User: The target is Ribonuclease P protein component 2 from Candidatus Bathyarchaeota archaeon: MCDKEGGGLPRRVRRRYIAVKIDSNQAIKKEEVFYAIWDSILKMFGEYGASQTDLRLIDYDSENRQAILRCSHDALPLVKASIPCVTRIGGGAAAIHIQLVSGTLNSLRRKLTKQTKKSNSAMPR

The starting nanobody, numbered sequentially like the target, is: ELQLVESGGGLVQAGGSLTVSCAASGFTFSLYLMGWSRQAPGKERELVAYIYPIGTASYEDTVKGRFTISRDNAKNTLYLQMNSLKPEDTAMYYCARVDFNNRRLLYWGQGTQVTVSG

Predicted complex (target, then binder):
């Protein structure tokens, strides 16, 4: 994206960051994660609804099956509603689970780190 | 109304090249995953290549390295450049919207015939 604002900046919609975990028997590429959710949004809310999300894939950890998405604040309910509706990715059975939502990326990453350490030390199963 | 119109097919000798194209209308082309499928006589239709809105492409193994899918979102046009053609590539080629999650073709055109003589 080479979008650079010149002069005065337009008003920006507030952003939300969503951490998700992908459950699948197959290796899942980053584009597949993004477009699985994108297709769900298109199906549920149409082209206008999808265009309002400003949905972006910020980060994808393929080993841990975790992704970070960004969307506009006003579209968060649409994105959150669409993610559980994904039951297949690329023809294979899959699920995408929302782990955390945050207003900043730094806060989200700190919470994810704490959640991982707490899970590993508290319950071995 | 949604329309997909393929063109550019023809007869070509083995080892040759051909580009087929697809004009799309009736939907916001730039939002959708698009692809090319083909059907040879007596065979089932197979997805050959698909391309995400942002331009990342994926290919079926038998065409990887020989075929290039591309799109021009400003012109609502999908392309398939086919190089090093083999008689086995002979088929009717169809432009389609792709339901990626269910691996299904949605809305396809009439097709364009590609015939590769040996």
């Amino acid at each position: 994206m080479c979008d650079k604002e010149g002069g005065g900046l337009p008003r920006r919609v507030r952003r939300r960051y969503i951490a998700v975990k992908i459950d699948s028997n197959q290796a899942i590429k980053k584009e597949e994660v993004f477009y699985a959710i994108w297709d769900s949004i298109l199906k549920m809310f149409g082209e206008y609804g999808a265009s309002q999300t400003d949905l972006r894939l910020i980060d994808y950890d393929s080993e841990n099956r975790q992704a970070i998405l960004r969307c506009s604040h006003d579209a968060l309910p649409l994105v959150k509603a669409s993610i559980p509706c994904v039951t297949r990715i690329g023809g294979g059975a899959a699920a995408i689970h929302i782990q955390l939502v945050s207003g900043t990326l730094n806060s989200l990453r700190r919470k994810l780190t704490k959640q991982t350490k707490k899970s590993n030390s508290a319950m071995p199963r | 109304e949604l329309q997909l119109v393929e063109s550019g097919g023809g007869l070509v000798q083995a080892g040759g090249s051909l580009t087929v194209s697809c004009a799309a209308s009736g939907f916001t082309f730039s939002l959708y995953l698009m692809g090319w499928s083909r059907q040879a006589p007596g065979k089932e239709r197979e997805l050959v290549a698909y391309i995400y809105p942002i331009g990342t492409a994926s290919y079926e193994d038998t065409v990887k390295g020989r075929f290039t899918i591309s799109r021009d979102n400003a012109k609502n046009t999908l392309y398939l450049q086919m190089n090093s053609l083999k008689p086995e590539d002979t088929a009717m080629y169809y432009c389609a919207r792709v339901d990626f999650n269910n691996r299904r073709l949605l809305y396809w055109g009439q097709g364009t015939q590609v015939t590769v003589s040996g």

All structures, and every verdict on whether a swap helps, harms or preserves binding, are computed rather than measured.

What does tyrosine in place of the binder's Ile54 do?

Model: Ile54, in the CDR2 loop, only grazes target Tyr35. The swap makes binding less likely, by the model. Tyrosine packs against target Phe34 and Arg56 and hydrogen-bonds to the latter, but binder Pro53 loses target Tyr35 and binder Phe100 loses target Ile89. The larger ring may shift the fit.

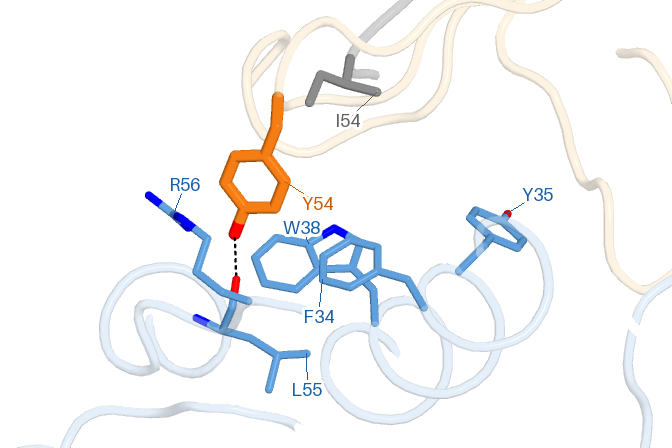
Tyrosine (orange) in place of Ile54 (gray), with target residues including Phe34, Tyr35 and Arg56 (blue). Dashes in these pictures mark polar contacts in a single prediction; the text goes by what most predictions agree on, which may be fewer bonds.

User: And phenylalanine in place of Tyr52?

Model: Tyr52, in CDR2, rests against target Glu31 and Tyr35. The model finds this design more likely to bind, so it becomes the baseline. Phenylalanine keeps both contacts, and binder Phe100 gains target Ala36. The ring apparently suffices, and the hydroxyl may have been costly to bury.

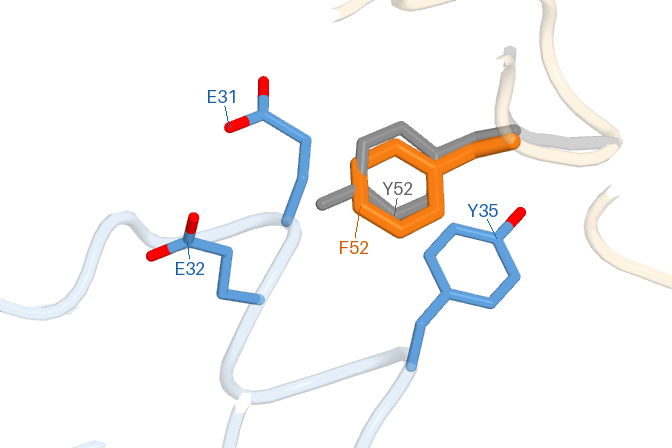
Phenylalanine in place of Tyr52, beside target Glu31, Glu32 and Tyr35.

User: What about tyrosine in place of Phe100?

Model: Phe100, in CDR3, nestles among target Glu32, Tyr35, Ala36, Ile89 and Gly90. Binding is predicted to be less likely. Tyrosine hydrogen-bonds to Glu32 but leaves Ala36 and Ile89, suggesting that the polar bond cannot repay the lost nonpolar packing.

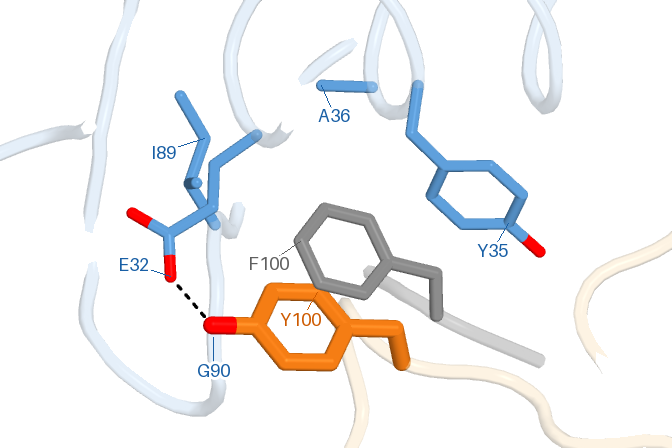
Tyrosine in place of Phe100, with target Glu32, Ala36 and Ile89.

User: Asparagine in place of Tyr32?

Model: Tyr32, in CDR1, lies against target Leu42 and Glu47 and hydrogen-bonds to that glutamate. This version is far less likely to bind, by the model. Asparagine retains the bond but neither packing contact, so the ring's surface probably matters.

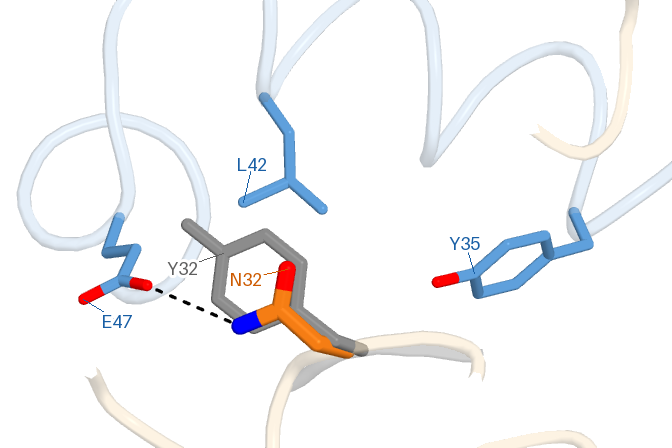
Asparagine in place of Tyr32, with target Leu42 and Glu47.

User: How does glutamate fare in place of Phe100?

Model: Phe100 spans the target's helix at Glu32, Tyr35 and Ala36 and its loop at Ile89 and Gly90. The model rates binding less likely. Glutamate gives up Ala36 and Ile89 and brings negative charge near Glu32, which probably repels it.

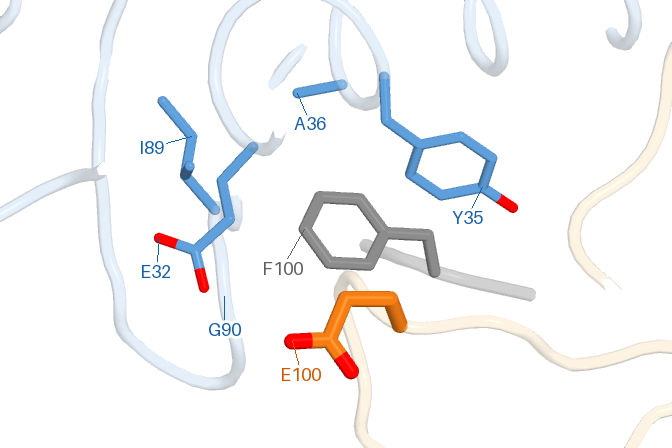
Glutamate in place of Phe100, with target Glu32, Tyr35 and Gly90.

User: Asparagine in place of Asp99?

Model: Asp99, in CDR3, forms a salt bridge with target Lys43 while sitting near the like-charged target Asp39. The predicted chance of binding falls. Asparagine hydrogen-bonds to Asp39 but forfeits the bridge, which seems worth more than relief from repulsion.

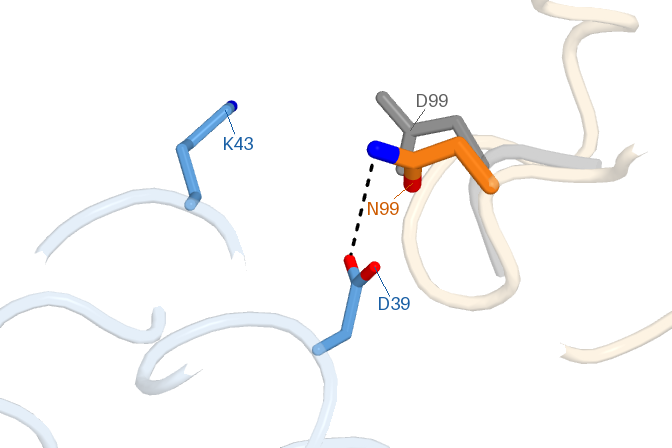
Asparagine in place of Asp99, with target Asp39 and Lys43.

User: And lysine in place of Asp99?

Model: This reverses the charge beside target Asp39 and Lys43. Binding becomes far less likely, by the model. No reliable pose emerges, so repulsion from Lys43 is only a plausible explanation.

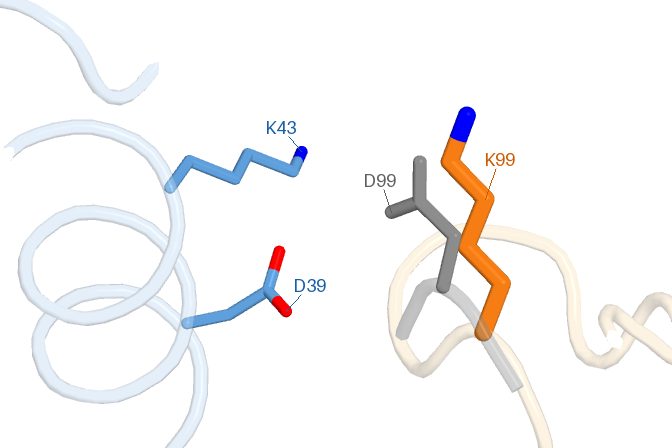
Lysine in place of Asp99, with target Asp39 and Lys43.

User: What about leucine in place of Asp99?

Model: Here a nonpolar group replaces the partner of target Lys43. The model judges the design less likely to bind. Leucine merely brushes target Asp39, and the missing salt bridge again looks responsible.

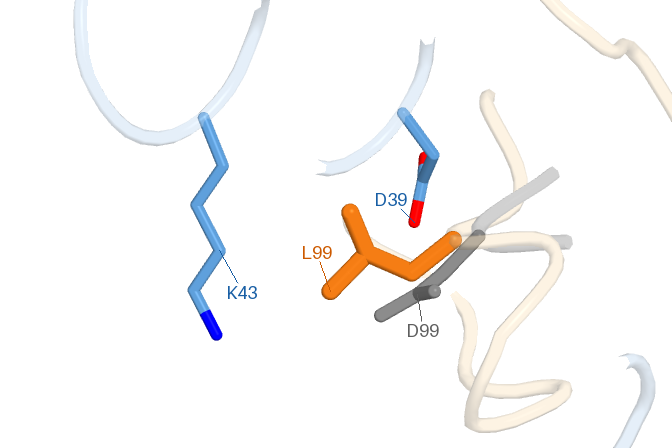
Leucine in place of Asp99, with target Asp39 and Lys43.

User: Leucine in place of Tyr32?

Model: The tyrosine supplies packing against target Leu42 and Glu47, plus a hydrogen bond. With leucine, modelled binding is much less likely. It hardly reaches either residue and makes no bond, so hydrophobicity alone seems insufficient.

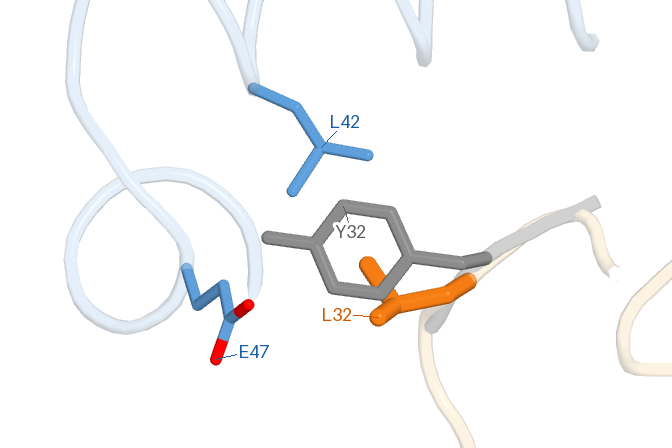
Leucine in place of Tyr32, with target Leu42 and Glu47.

User: What happens with glycine in place of Asn101?

Model: Asn101, in CDR3, touches target Ala36 and Arg88 and hydrogen-bonds to target Asp39 and the Ala36 backbone. Its own backbone bonds to that of target Gly91. The model finds binding about as likely, and the baseline stays. Glycine keeps only the Gly91 bond, while binder Leu33 gains target Tyr35 and binder Phe52 gains target Glu32. The backbone bond may be what counts, or those gains may compensate.

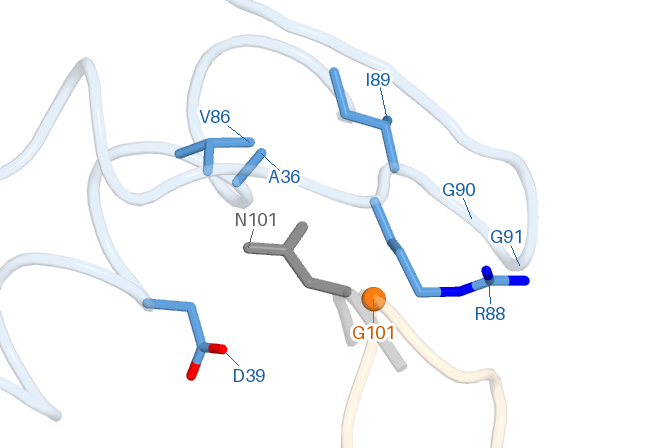
Glycine in place of Asn101, with target Ala36, Arg88 and Gly91.

User: Tryptophan in place of Phe27?

Model: Phe27, in CDR1, makes only glancing contact with target Glu47. The swap leaves binding less likely, by the model. Tryptophan touches Glu47 just as lightly, and binder Phe100 loses target Ala36. These contacts explain little.

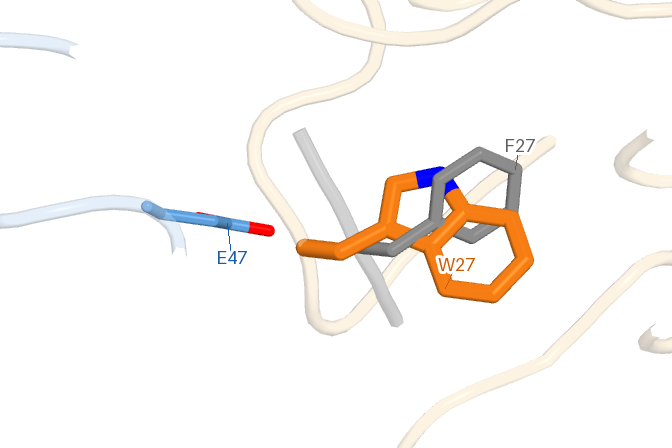
Tryptophan in place of Phe27, with target Glu47.

User: Leucine in place of Asn101?

Model: The asparagine links target Ala36, Asp39, Arg88 and Gly91. The computed likelihood of binding drops sharply. Leucine leans on Ala36 and Asp39 but lacks the Gly91 bond that glycine preserves, perhaps because its bulk displaces the backbone.

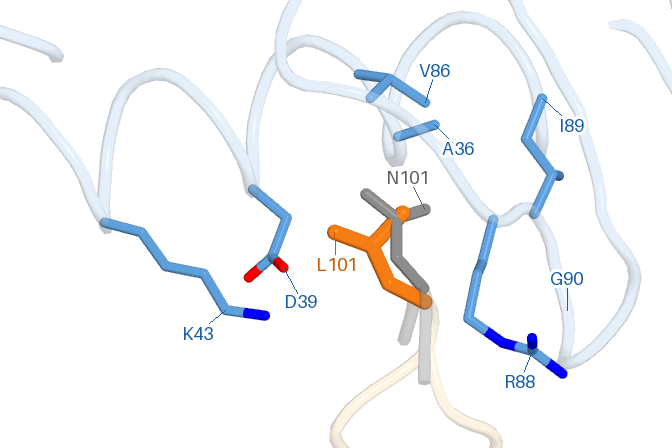
Leucine in place of Asn101, with target Ala36, Asp39 and Arg88.

User: How about lysine in place of Phe27?

Model: Phe27 just skims target Glu47. By the model, this design is far less likely to bind. Lysine finds no lasting contact, binder Thr28 loses its backbone hydrogen bond to Glu47, and binder Phe100 loses target Ala36. Since tryptophan also does worse, phenylalanine may be the shape that supports CDR1.

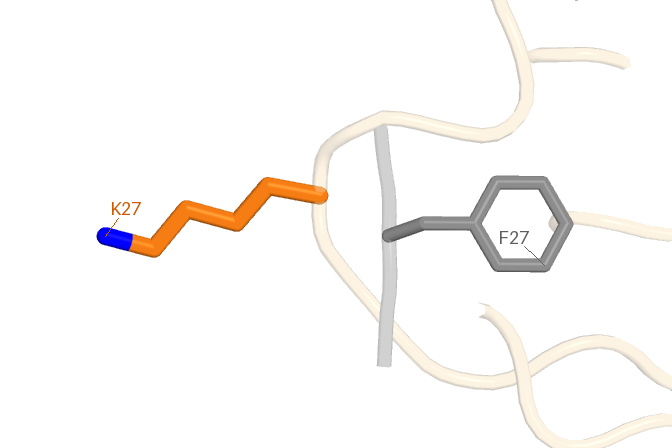
Lysine in place of Phe27, with the old binder overlaid on the new pose and no target residue near enough to draw.

User: Glutamate in place of Arg103?

Model: Arg103, in CDR3, lies across target Gly90 and Gly91. Binding comes out less likely in the model. Glutamate keeps both contacts, but binder Phe100 loses target Ala36, and binder Asn101 trades its bond to that residue's backbone for one to target Arg88's. The charge reversal may act indirectly by shifting CDR3.

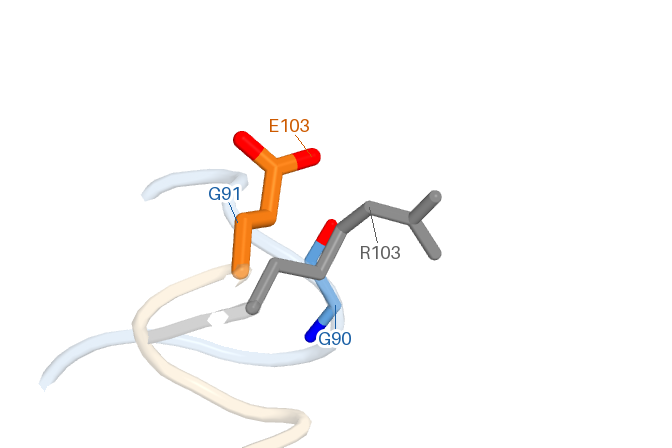
Glutamate in place of Arg103, with target Gly90 and Gly91.

User: Asparagine in place of Ile54?

Model: In the current baseline, Ile54 packs against target Tyr35. This round makes binding more likely, by the model, and Asn54 joins Phe52 in the baseline. Asparagine keeps the packing and adds a hydrogen bond from its backbone to Tyr35. A compact polar residue may let CDR2 settle better than bulky tyrosine does.

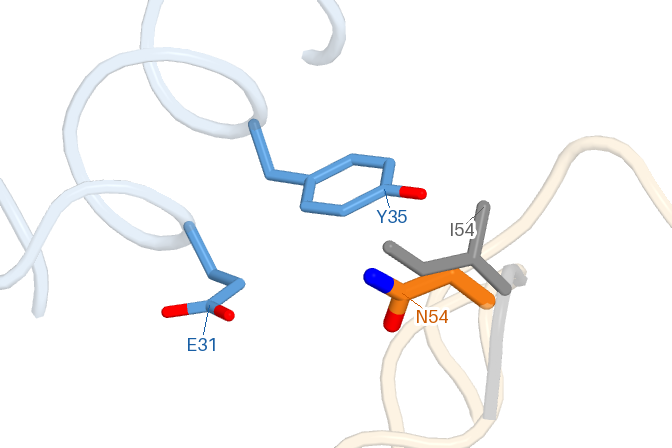
Asparagine in place of Ile54, with target Glu31 and Tyr35.

User: On this baseline, what about tyrosine in place of Phe100?

Model: Phe100 has its earlier packing partners, plus a backbone-to-backbone bond with target Gly90. The model now rates the swap far less likely to bind. Tyrosine again bonds to target Glu32 but loses target Tyr35, Ala36 and the Gly90 bond. Accommodating the hydroxyl probably unseats the ring.

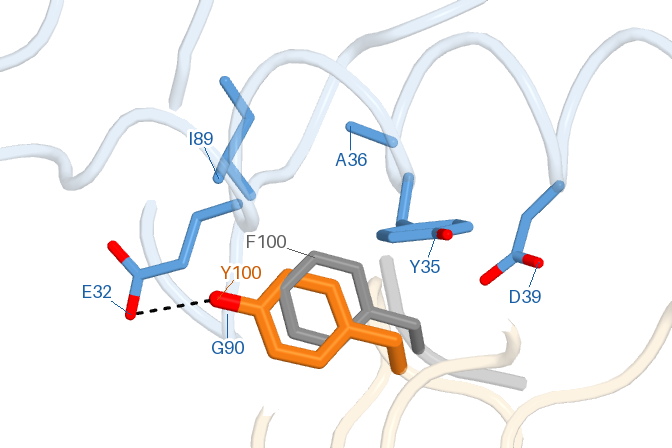
Tyrosine in place of Phe100, with target Glu32, Tyr35, Ala36 and Gly90.

User: Serine in place of Asn101?

Model: Here Asn101 touches target Ala36 and Arg88 and bonds to the backbones of target Ala36 and Gly91. Predicted binding is much less likely. Serine exchanges all this for a hydrogen bond to target Asp39, while binder Phe100 loses its bond to target Gly90 and binder Arg103 its packing there. As with leucine, CDR3 seems to lose its hold on the target's loop.

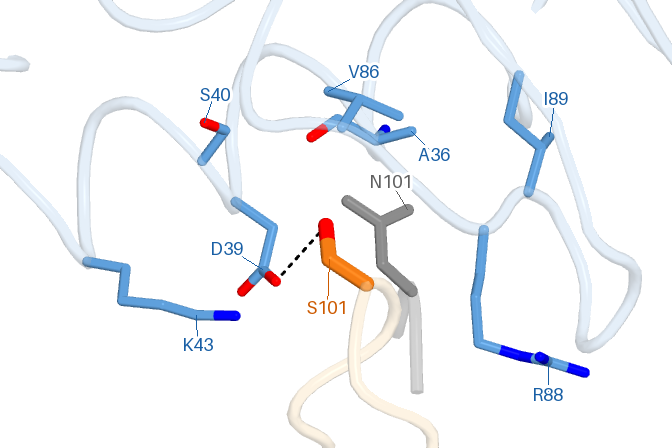
Serine in place of Asn101, with target Ala36, Asp39 and Arg88.

User: Phenylalanine in place of Leu31?

Model: Leu31, in CDR1, touches target Glu47 and hydrogen-bonds through its backbone to target Trp38. The result is more likely to bind, by the model, and becomes the baseline. Phenylalanine keeps both contacts and adds packing against target Trp38 and Leu42, probably covering this hydrophobic patch more fully. Binder Leu33 engages target Tyr35 as binder Asn54 releases it, and binder Phe100 loses target Ala36.

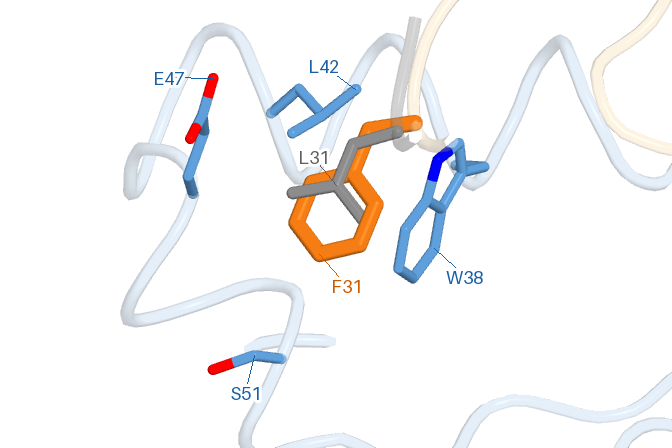
Phenylalanine in place of Leu31, with target Trp38, Leu42 and Glu47.

User: Which design is best overall?

Model: The one carrying Phe31, Phe52 and Asn54, which has a confidently predicted interface and is far more likely to bind than the start, by the model: ELQLVESGGGLVQAGGSLTVSCAASGFTFSFYLMGWSRQAPGKERELVAYIFPNGTASYEDTVKGRFTISRDNAKNTLYLQMNSLKPEDTAMYYCARVDFNNRRLLYWGQGTQVTVSG

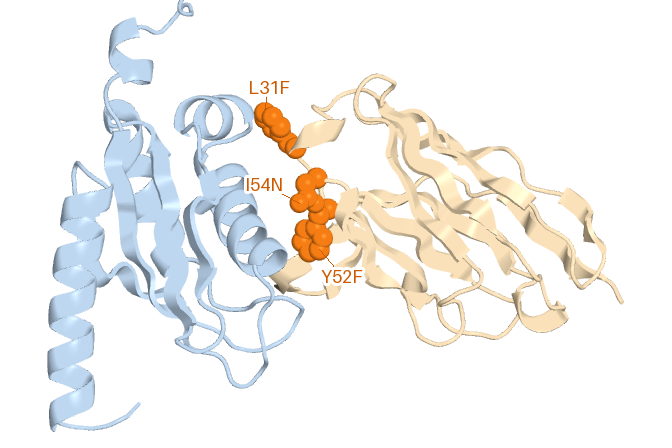
The final complex, with the target pale blue, the binder pale orange and changed side chains as orange spheres.

User: What does this target want from a binder?

Model: The predictions favor aromatic rings along its helical surface: binder Phe31 and Tyr32 over target Trp38, Leu42 and Glu47, and binder Phe52 and Phe100 around target Tyr35. They also favor binder Thr28 hydrogen-bonding to target Glu47, an acidic residue at binder position 99 facing target Lys43, and CDR3 backbone bonds to target Gly90 and Gly91.

On the binder, that means asparagine or glycine at 101, with asparagine preferred at 54 and phenylalanine at 27 for less certain reasons. The predictions argue against ring hydroxyls at 52 and 100, tyrosine at 54, losing the ring at 32, glutamate at 100 or 103, and gaining a hydrogen bond at the expense of established packing or the salt bridge.